Student: The target is a DUF7683 domain-containing protein from Microcystis aeruginosa.

Target sequence: MNNKIDNIELIRVLVWFNKDNDDYVGEYTLNILDINELKKIFNVTDSDEQMINCYPVFVEQASYLESLLNIEIDLEKYDYFVECYGNK

Starting antibody Fv: VH: EVQLVESGGALVQPGRSLRLSCAASGFNFGEANLHWVRQAPGKGLEWVSGIKRFSTGTGYADSVKGRFTISRDNAKNSLYLQVNSLRAEDTALYYCVKIYRSYIIALGWVDYDAYWGQGTLVTVSS VL: DIVMTQFPLSLPVTPGEPASISCRSSQSLVQSNGYNTLDWYLQKPGQSPQLLIYLASNRDSGVPDRFSGSGSGTDFTLKISRVEAEDVGVYYCMQVSATLTFGQGTRLEIK

Modelled complex:
């Protein structure tokens, strides 16, 4: 997994918000993922090689993440995103 | 550099319609929560409408529900507000507002942006 | 609906003296991760609002350190340790959720 840009370690997080009021609800740090498969599921283009942009989780992504992380995702109640940040 | 440029404001009679636009640059447009905020002459700031990133939801102030429609075109990096059935109380300077926040515990640091355009003036007068 | 109440609404200040503006929210603004979704803005005459403080206590880039924000839950305070002439304008607190809600504004003037 390619987690560095310009000597900055990357932190990838699944984060979710209450759909009604947009309040923060929770997060899950993604430590052990195959970035190439993640890029396929999230339809990441070649212009974002290291998947540093924010990507929404819809039904296809939710099915993948529930299985991979053994968590429950409720798209009726929450908006989920995969976000990436530099760790300095 | 982030830029938000509003347009479409005009002097119009009550009952008419306008389409306000906000051209955006300098950031990943699809990832941004965007809002319209207005300010009547000599008055305070009033939220009008918002549209979530990735077009996952919209919201409206009660005073404009049913008359105003917010939309975005991510391919054109543009935010729109269709303002119908205009009334005298809709007279205001209309701002395009970008707010992005990341307050993730794992990050241990907040990443925050808030940008306002210069506004476009809507005057509703008979 | 969240209601934001500012006080005072008018704040005449002698240059060099401190100033304090209070903001009260009708609902708690603290998120489950401990951050408060409350921002402070300054609108100088003839200008768009500009961000001063985000998430209750964080100064935006380029904001002088004489500005500070504090508070949690429903009660928030903006302080200016030493008012300068350039600080004249209207100060707004704003809650950030799926909507934005502003206080009425506090007009700071040099007396």
């Amino acid at each position: 997994m390619n987690n560095k840009i310009d000597n900055i370690e990357l932190i990838r997080v699944l984060v979710w918000f209450n759909k009604d009021n947009d309040d923060y609800v929770g997060e899950y740090t993604l430590n052990i993922l195959d970035i190439n498969e993640l890029k396929k599921i999230f339809n990441v283009t070649d212009s974002d090689e290291q998947m540093i942009n924010c990507y929404p989780v819809f039904v296809e992504q939710a099915s993948y993440l529930e299985s991979l992380l053994n968590i429950e995702i409720d798209l009726e109640k929450y908006d989920y995103f995969v976000e990436c940040y530099g760790n300095k | 550099e982030v830029q938000l440029v509003e347009s479409g404001g005009a002097l119009v009679q009550p009952g008419r319609s306008l389409r306000l636009s906000c051209a955006a640059s300098g950031f990943n447009f699809g990832e941004a929560n965007l809002h319209w905020v207005r300010q009547a002459p000599g008055k305070g700031l009033e939220w009008v409408s918002g549209i979530k990133r990735f077009s996952t939801g919209t919201g409206y102030a009660d005073s404009v529900k049913g008359r105003f429609t917010i939309s975005r075109d991510n391919a054109k990096n543009s935010l729109y507000l269709q303002v119908n059935s205009l009334r005298a109380e809709d007279t205001a300077l209309y701002y395009c507002v970008k707010i992005y926040r990341s307050y993730i515990i794992a990050l241990g640091w907040v990443d925050y942006d808030a940008y306002w355009g210069q506004g476009t003036l809507v005057t509703v007068s008979s | 609906d969240i209601v934001m109440t500012q006080f005072p609404l008018s704040l005449p200040v002698t240059p060099g003296e401190p100033a304090s503006i209070s903001c009260r929210s009708s609902q708690s603004l603290v998120q489950s991760n401990g951050y408060n979704t409350l921002d402070w803005y300054l609108q100088k005459p003839g200008q768009s609002p500009q961000l001063l403080i985000y998430l209750a206590s964080n100064r935006d880039s380029g904001v002088p350190d004489r500005f500070s924000g504090s508070g949690s839950g429903t009660d928030f305070t903006l302080k200016i340790s030493r008012v300068e002439a350039e600080d004249v304008g209207v100060y707004y607190c704003m809650q950030v959720s799926a909507t934005l809600t502003f206080g009425q504004g506090t007009r700071l003037e040099i007396k």

Tutor: All structures and binding outcomes here are computed predictions, not experimental measurements.

Student: With each chain numbered sequentially, H: and L: marking the antibody's heavy and light chains, and target residues unprefixed, what does L:N33D in CDR-L1 do?

Tutor: It is expected to reduce affinity sharply, so the starting design remains the reference, our best so far. Aspartate rests against Y24 as asparagine does, but L:Q31 loses its hydrogen bond to the Y24 backbone. The side chains are nearly the same size, which suggests that the new charge is unwelcome beside this ring.

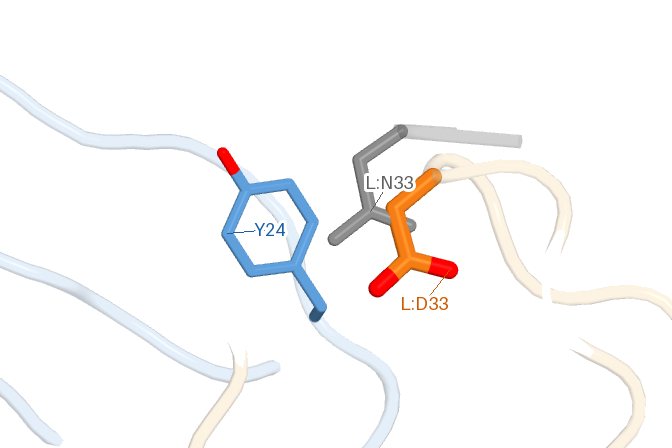
L:N33D beside Y24, with the old side chain gray, the new one orange and target residues blue. Each close-up shows one of several predicted models, with close polar atoms joined by dashes; some don't hold up in repeat predictions, and the text doesn't count them.

Student: What about H:Y103Q in CDR-H3?

Tutor: Predicted affinity hardly changes, and the reference stays. Tyrosine lies against Y24, whereas glutamine only grazes Y24 and E27. In this design, the contact between the rings seems to add little.

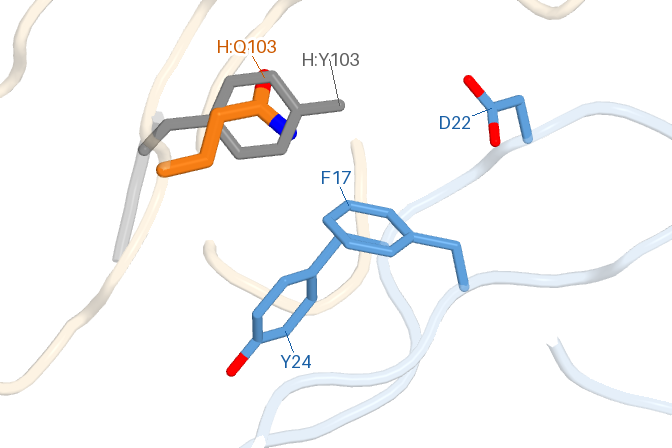
H:Y103Q with target residues F17, D22 and Y24.

Student: And next door, H:I104H?

Tutor: This substitution is expected to enhance affinity and gives a new reference. Isoleucine touches V13, V15, E27 and Y85, while histidine keeps only Y85. H:S102 also loses its Y85 contacts, and H:I105 its backbone hydrogen bond to E27. In exchange, D22 gains a hydrogen bond from H:N33 and a salt bridge with H:R101, and H:Y103 reaches F17. The loop appears to resettle, trading hydrophobic contacts for a more valuable hold around D22.

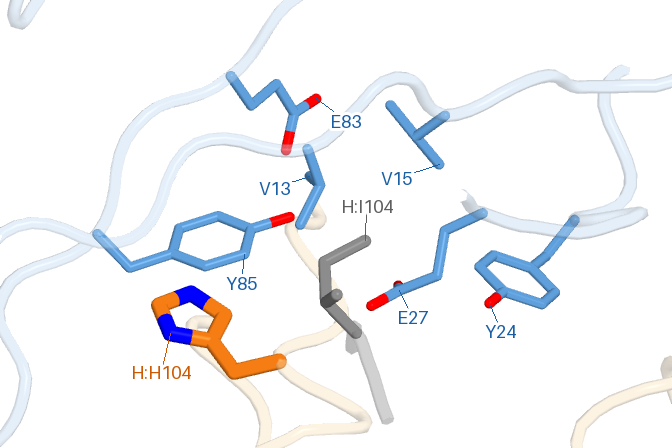
H:I104H among target residues V13, V15, Y24, E27, E83 and Y85.

Student: How does H:R53D + H:L107V fare, in CDR-H2 and CDR-H3?

Tutor: The pair is expected to reduce affinity greatly and is dropped. In the reference, H:R53 leans on F81 and forms a salt bridge with E83, while H:L107 contacts Y85 and N87. The variant has no reliably predicted pose. Aspartate could repel E83 and valine could fall short of its partners, but this round cannot separate the two.

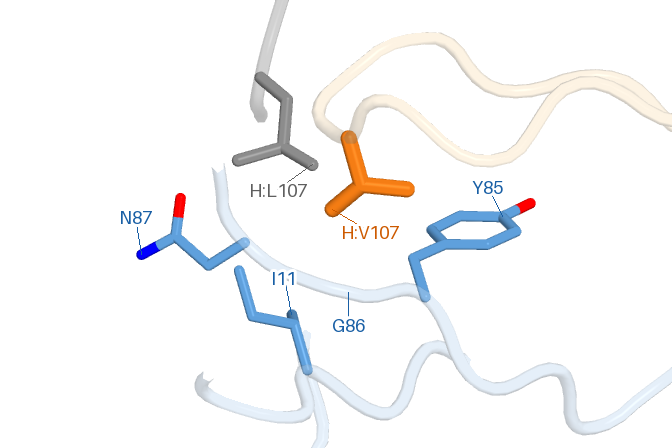
H:L107V, one of the pair, with target residues I11, Y85, G86 and N87.

Student: What comes of H:I105T + L:S97G, in CDR-H3 and CDR-L3?

Tutor: Together they are expected to enhance affinity, and both enter the reference. H:I105 sits against Y24 and E27. Threonine keeps the E27 contact, adds a hydrogen bond to it, and bonds to Y85 through its backbone. At L:97, serine and glycine alike only brush N21 and D22. A hydroxyl plausibly suits the acidic E27 better than a hydrocarbon does, although neither substitution is tested alone.

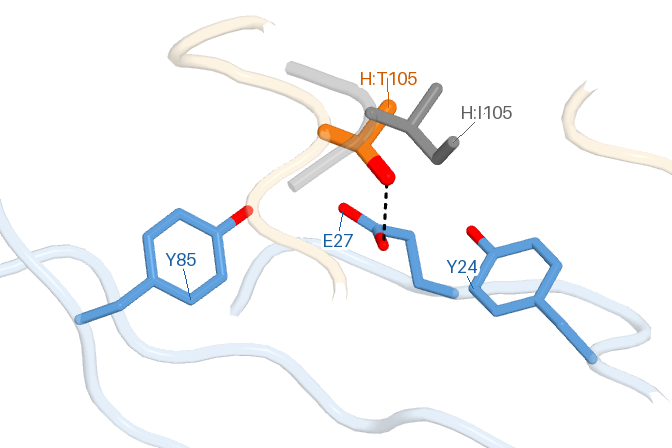
H:I105T, one of the pair, with target residues Y24, E27 and Y85.

Student: What happens with H:R53K?

Tutor: Affinity is expected to stay about level, so arginine is retained. Lysine reproduces both the packing against F81 and the salt bridge with E83. A long aliphatic stem with a positive tip seems to be enough, and either residue supplies that.

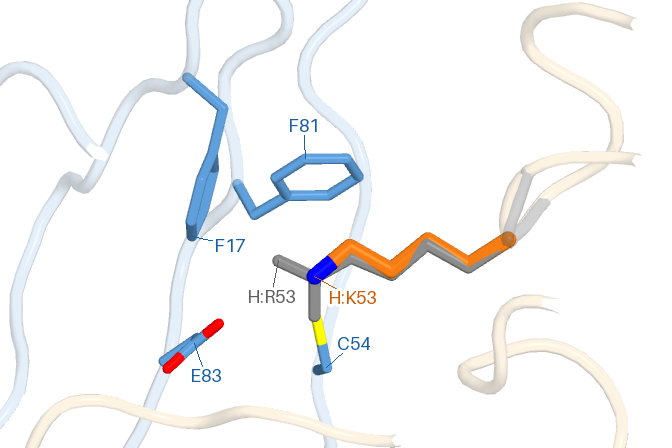
H:R53K with target residues F17, C54, F81 and E83.

Student: Back in CDR-L1, what about L:N33K?

Tutor: A large reduction in affinity is expected, and asparagine stays. Lysine still meets Y24, but contacts shift elsewhere. H:K52 gains a salt bridge with D22 and L:S32 gains hydrogen bonds to D23, while H:N33 lets go of D22, H:S102 of E83 and H:H104 of Y85. With both charges faring poorly at L:33, a neutral side chain may be needed to keep the wider interface aligned.

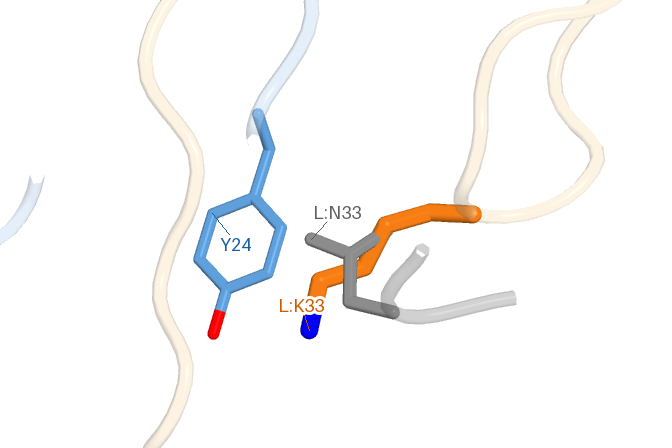
L:N33K next to target residue Y24.

Student: How does H:R53Y compare with the reference?

Tutor: It is expected to reduce affinity severely and is discarded. The complex cannot be placed with confidence, so the tyrosine's contacts are unknown. A ring might in principle suit F81, but it cannot form a salt bridge with E83. Since lysine is tolerated, the missing charge or the rigid bulk is a likely cause.

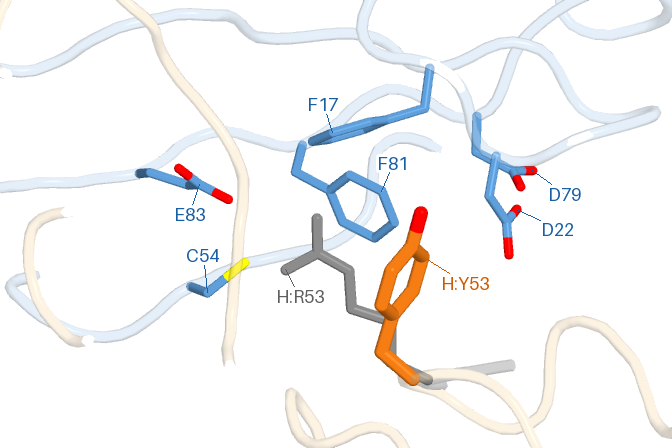
H:R53Y with target residues F17, D22, C54, D79, F81 and E83.

Student: And L:G97Y in CDR-L3?

Tutor: Expected affinity falls steeply, so glycine remains. Where glycine scarcely reaches N21 and D22, tyrosine hydrogen-bonds to N21. However, D22 loses its bonds to H:N33 and H:R101 and pairs with H:K52, while L:S32 picks up D23. The large ring probably displaces this target loop relative to the antibody, costing more than the new bonds return.

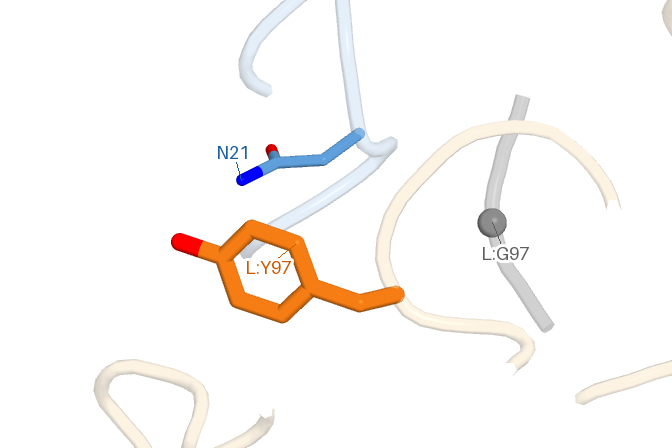
L:G97Y near target residue N21, with the old binder laid onto the new pose.

Student: What does H:E31K + H:W109N do, in CDR-H1 and CDR-H3?

Tutor: It leaves predicted affinity essentially unchanged, and neither substitution is kept. Lysine contacts C54 just as glutamate does. The tryptophan only skims K88, and asparagine finds no lasting partner, while H:A106 gains contact with I11. Unless opposing effects cancel, neither the charge at H:31 nor the ring at H:109 matters much.

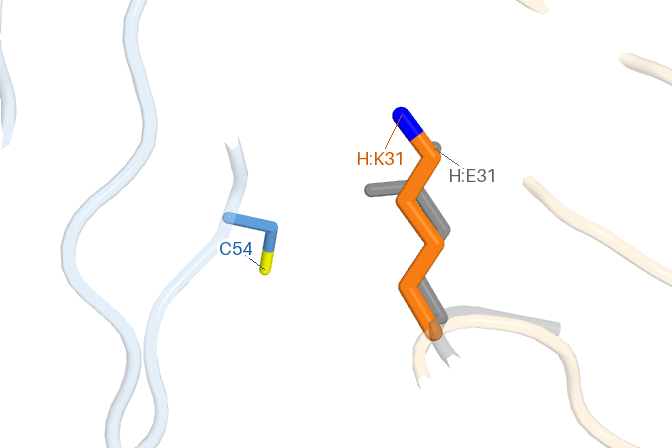
H:E31K, one of the pair, beside target residue C54.

Student: What about H:K52R + L:N33G, in CDR-H2 and CDR-L1?

Tutor: This combination is expected to reduce affinity strongly, and the reference stands. There, H:K52 hydrogen-bonds to the K19 backbone and forms a salt bridge with D79, while L:N33 rests on Y24. No dependable pose emerges for the variant. Arginine's broader tip may fit badly, or glycine may leave Y24 unsupported, but the blame cannot be assigned.

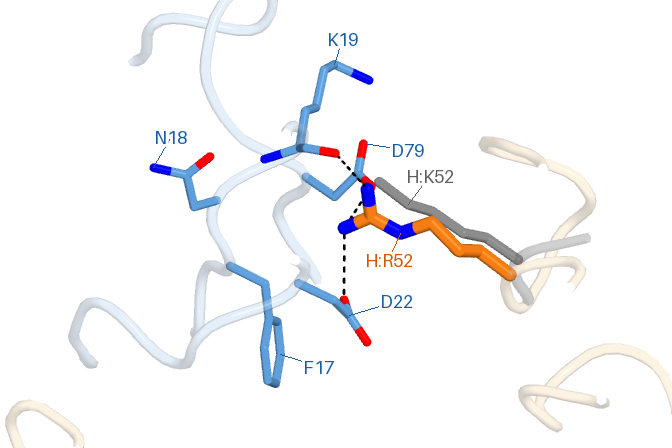
H:K52R, one of the pair, with target residues F17, N18, K19, D22 and D79.

Student: How does L:S32V in CDR-L1 turn out?

Tutor: No real change in affinity is expected, and serine stays. Its hydrogen bonds to the backbone of Y24 and V25 give way to valine's packing against the same residues, and L:Q31 stops packing against Y24. Nonpolar contact seems roughly to repay the lost bonds.

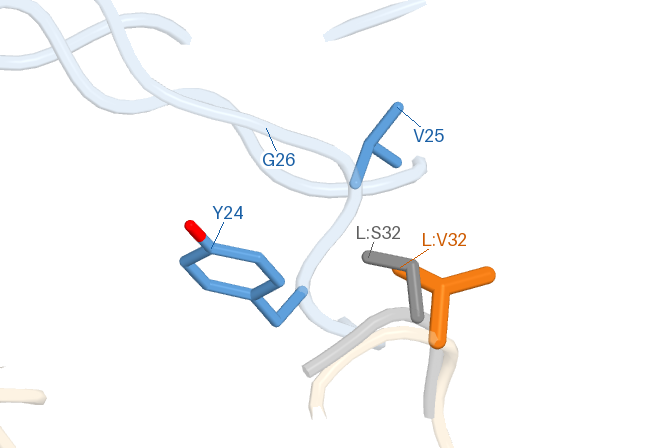
L:S32V along target residues Y24, V25 and G26.

Student: And H:R101H in CDR-H3?

Tutor: It is expected to reduce affinity by a wide margin and is not adopted. Arginine holds D22 through a salt bridge and a hydrogen bond to its backbone. Histidine, shorter and mostly uncharged, makes no stable target contact. H:N33 also loses D22, H:Y103 loses F17, and H:T105 no longer packs against E27. New contacts from H:A106 to E27 and H:W109 to Y85 apparently cannot replace that anchor.

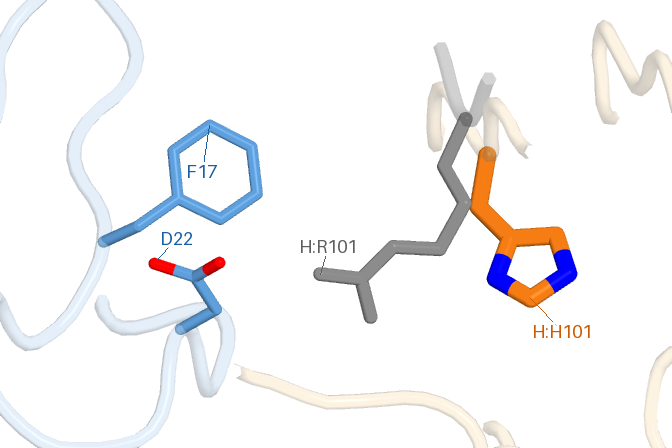
H:R101H with target residues F17 and D22.

Student: What does H:Y103I do?

Tutor: Affinity is expected to drop heavily, so tyrosine is kept. Its ring lies against F17 and Y24, whereas isoleucine makes only glancing contact with Y24 and E27. H:S102 gains Y85 and H:H104 gains V13, but the bond from H:N33 to D22 disappears, as does packing by H:T105 on E27 and L:Q31 on Y24. Glutamine's neutral result comes from a reference in which H:Y103 does not yet pack against F17. The ring may matter more now, or branched isoleucine may simply suit the loop less well.

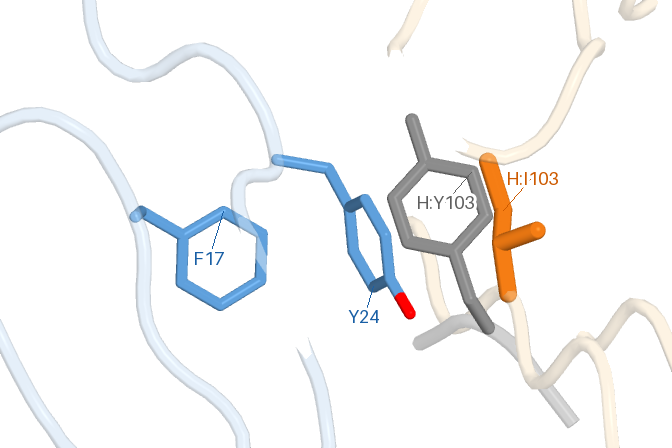
H:Y103I with target residues F17 and Y24.

Student: What is the result of H:R101K?

Tutor: Lysine is expected to enhance affinity, and this variant becomes the reference. It preserves arginine's salt bridge with D22 and the hydrogen bond to that residue's backbone, and it also settles against F17. Elsewhere, H:A106 gains I11 and L:Q31 loses its packing on Y24. Taken with histidine's result, this suggests that the site needs reach and positive charge, and that lysine's slimmer chain fits better beside the ring.

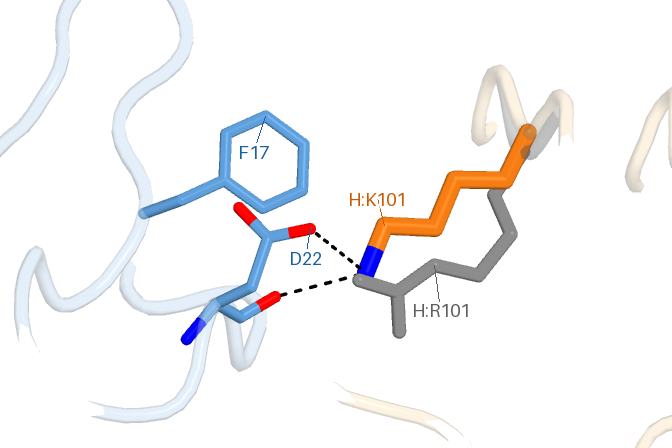
H:R101K with target residues F17 and D22.

Student: How about H:E31N in CDR-H1?

Tutor: Expected affinity is much the same, and glutamate remains. Asparagine touches C54, as glutamate and lysine both do, so this contact appears indifferent to charge.

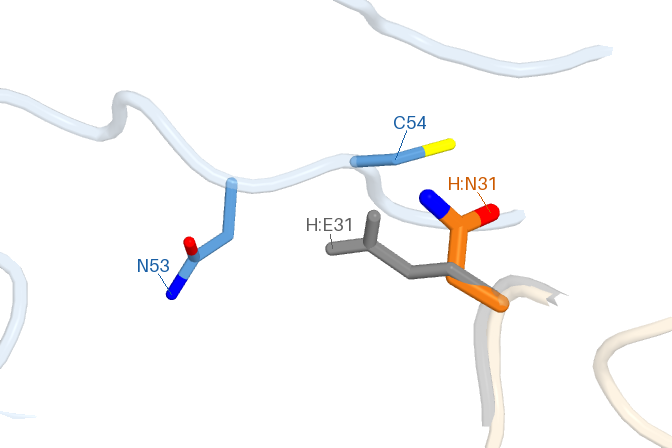
H:E31N beside target residues N53 and C54.

Student: And L:A98G in CDR-L3?

Tutor: It is expected to leave affinity about where it is, so alanine stays. Removing the methyl group loses the packing against N21, but the hydrogen bond between the two backbones survives. That bond needs no side chain and may be the more useful contact.

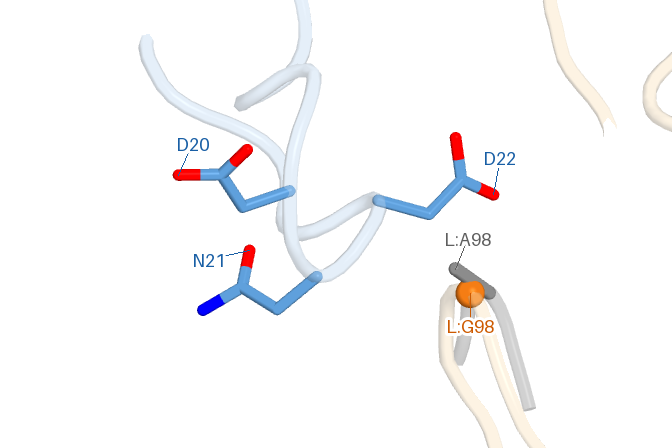
L:A98G with target residues D20, N21 and D22.

Student: Which design is best overall?

Tutor: The one carrying H:R101K + H:I104H + H:I105T + L:S97G. Together these substitutions are expected to enhance affinity greatly over the start, and the interface is predicted with confidence.

Final sequence: VH: EVQLVESGGALVQPGRSLRLSCAASGFNFGEANLHWVRQAPGKGLEWVSGIKRFSTGTGYADSVKGRFTISRDNAKNSLYLQVNSLRAEDTALYYCVKIYKSYHTALGWVDYDAYWGQGTLVTVSS VL: DIVMTQFPLSLPVTPGEPASISCRSSQSLVQSNGYNTLDWYLQKPGQSPQLLIYLASNRDSGVPDRFSGSGSGTDFTLKISRVEAEDVGVYYCMQVGATLTFGQGTRLEIK

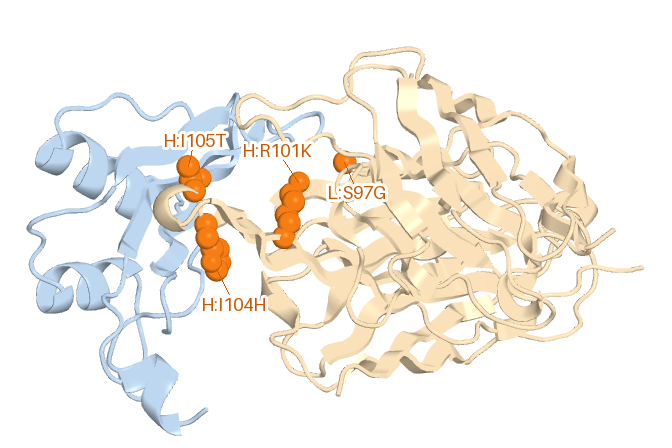
The whole final complex, with the target pale blue, the binder pale orange and side chains that differ from the start as orange spheres.

Student: So what does this target want from a binder?

Tutor: The predictions favor long, positive side chains where the target places an acid beside a ring. Lysine does best at H:101, facing D22 and F17, with H:N33 also bonding to D22. Arginine or lysine serves at H:53, facing E83 and F81. Nearby, H:K52 pairs with D79 and H:F54 covers C54, P56 and F81, though no round isolates either one's contribution.

In CDR-H3, they favor tyrosine at H:103 against F17 and Y24, histidine at H:104 against Y85, and threonine at H:105 bonding to E27, the last tested only together with glycine at L:97. H:A106 and H:L107 add nonpolar contact with I11 and Y85. The light chain is best served by neutral asparagine at L:33 and a small residue at L:97, while H:31, L:32 and L:98 tolerate the substitutions tried.

The predictions argue against a charge at L:33, bulk at L:97, isoleucine at H:103, and losing the long, positive side chain at H:53 or H:101. Several poor variants gain contacts while disturbing the hold on D22, so judge any new bond by what it displaces.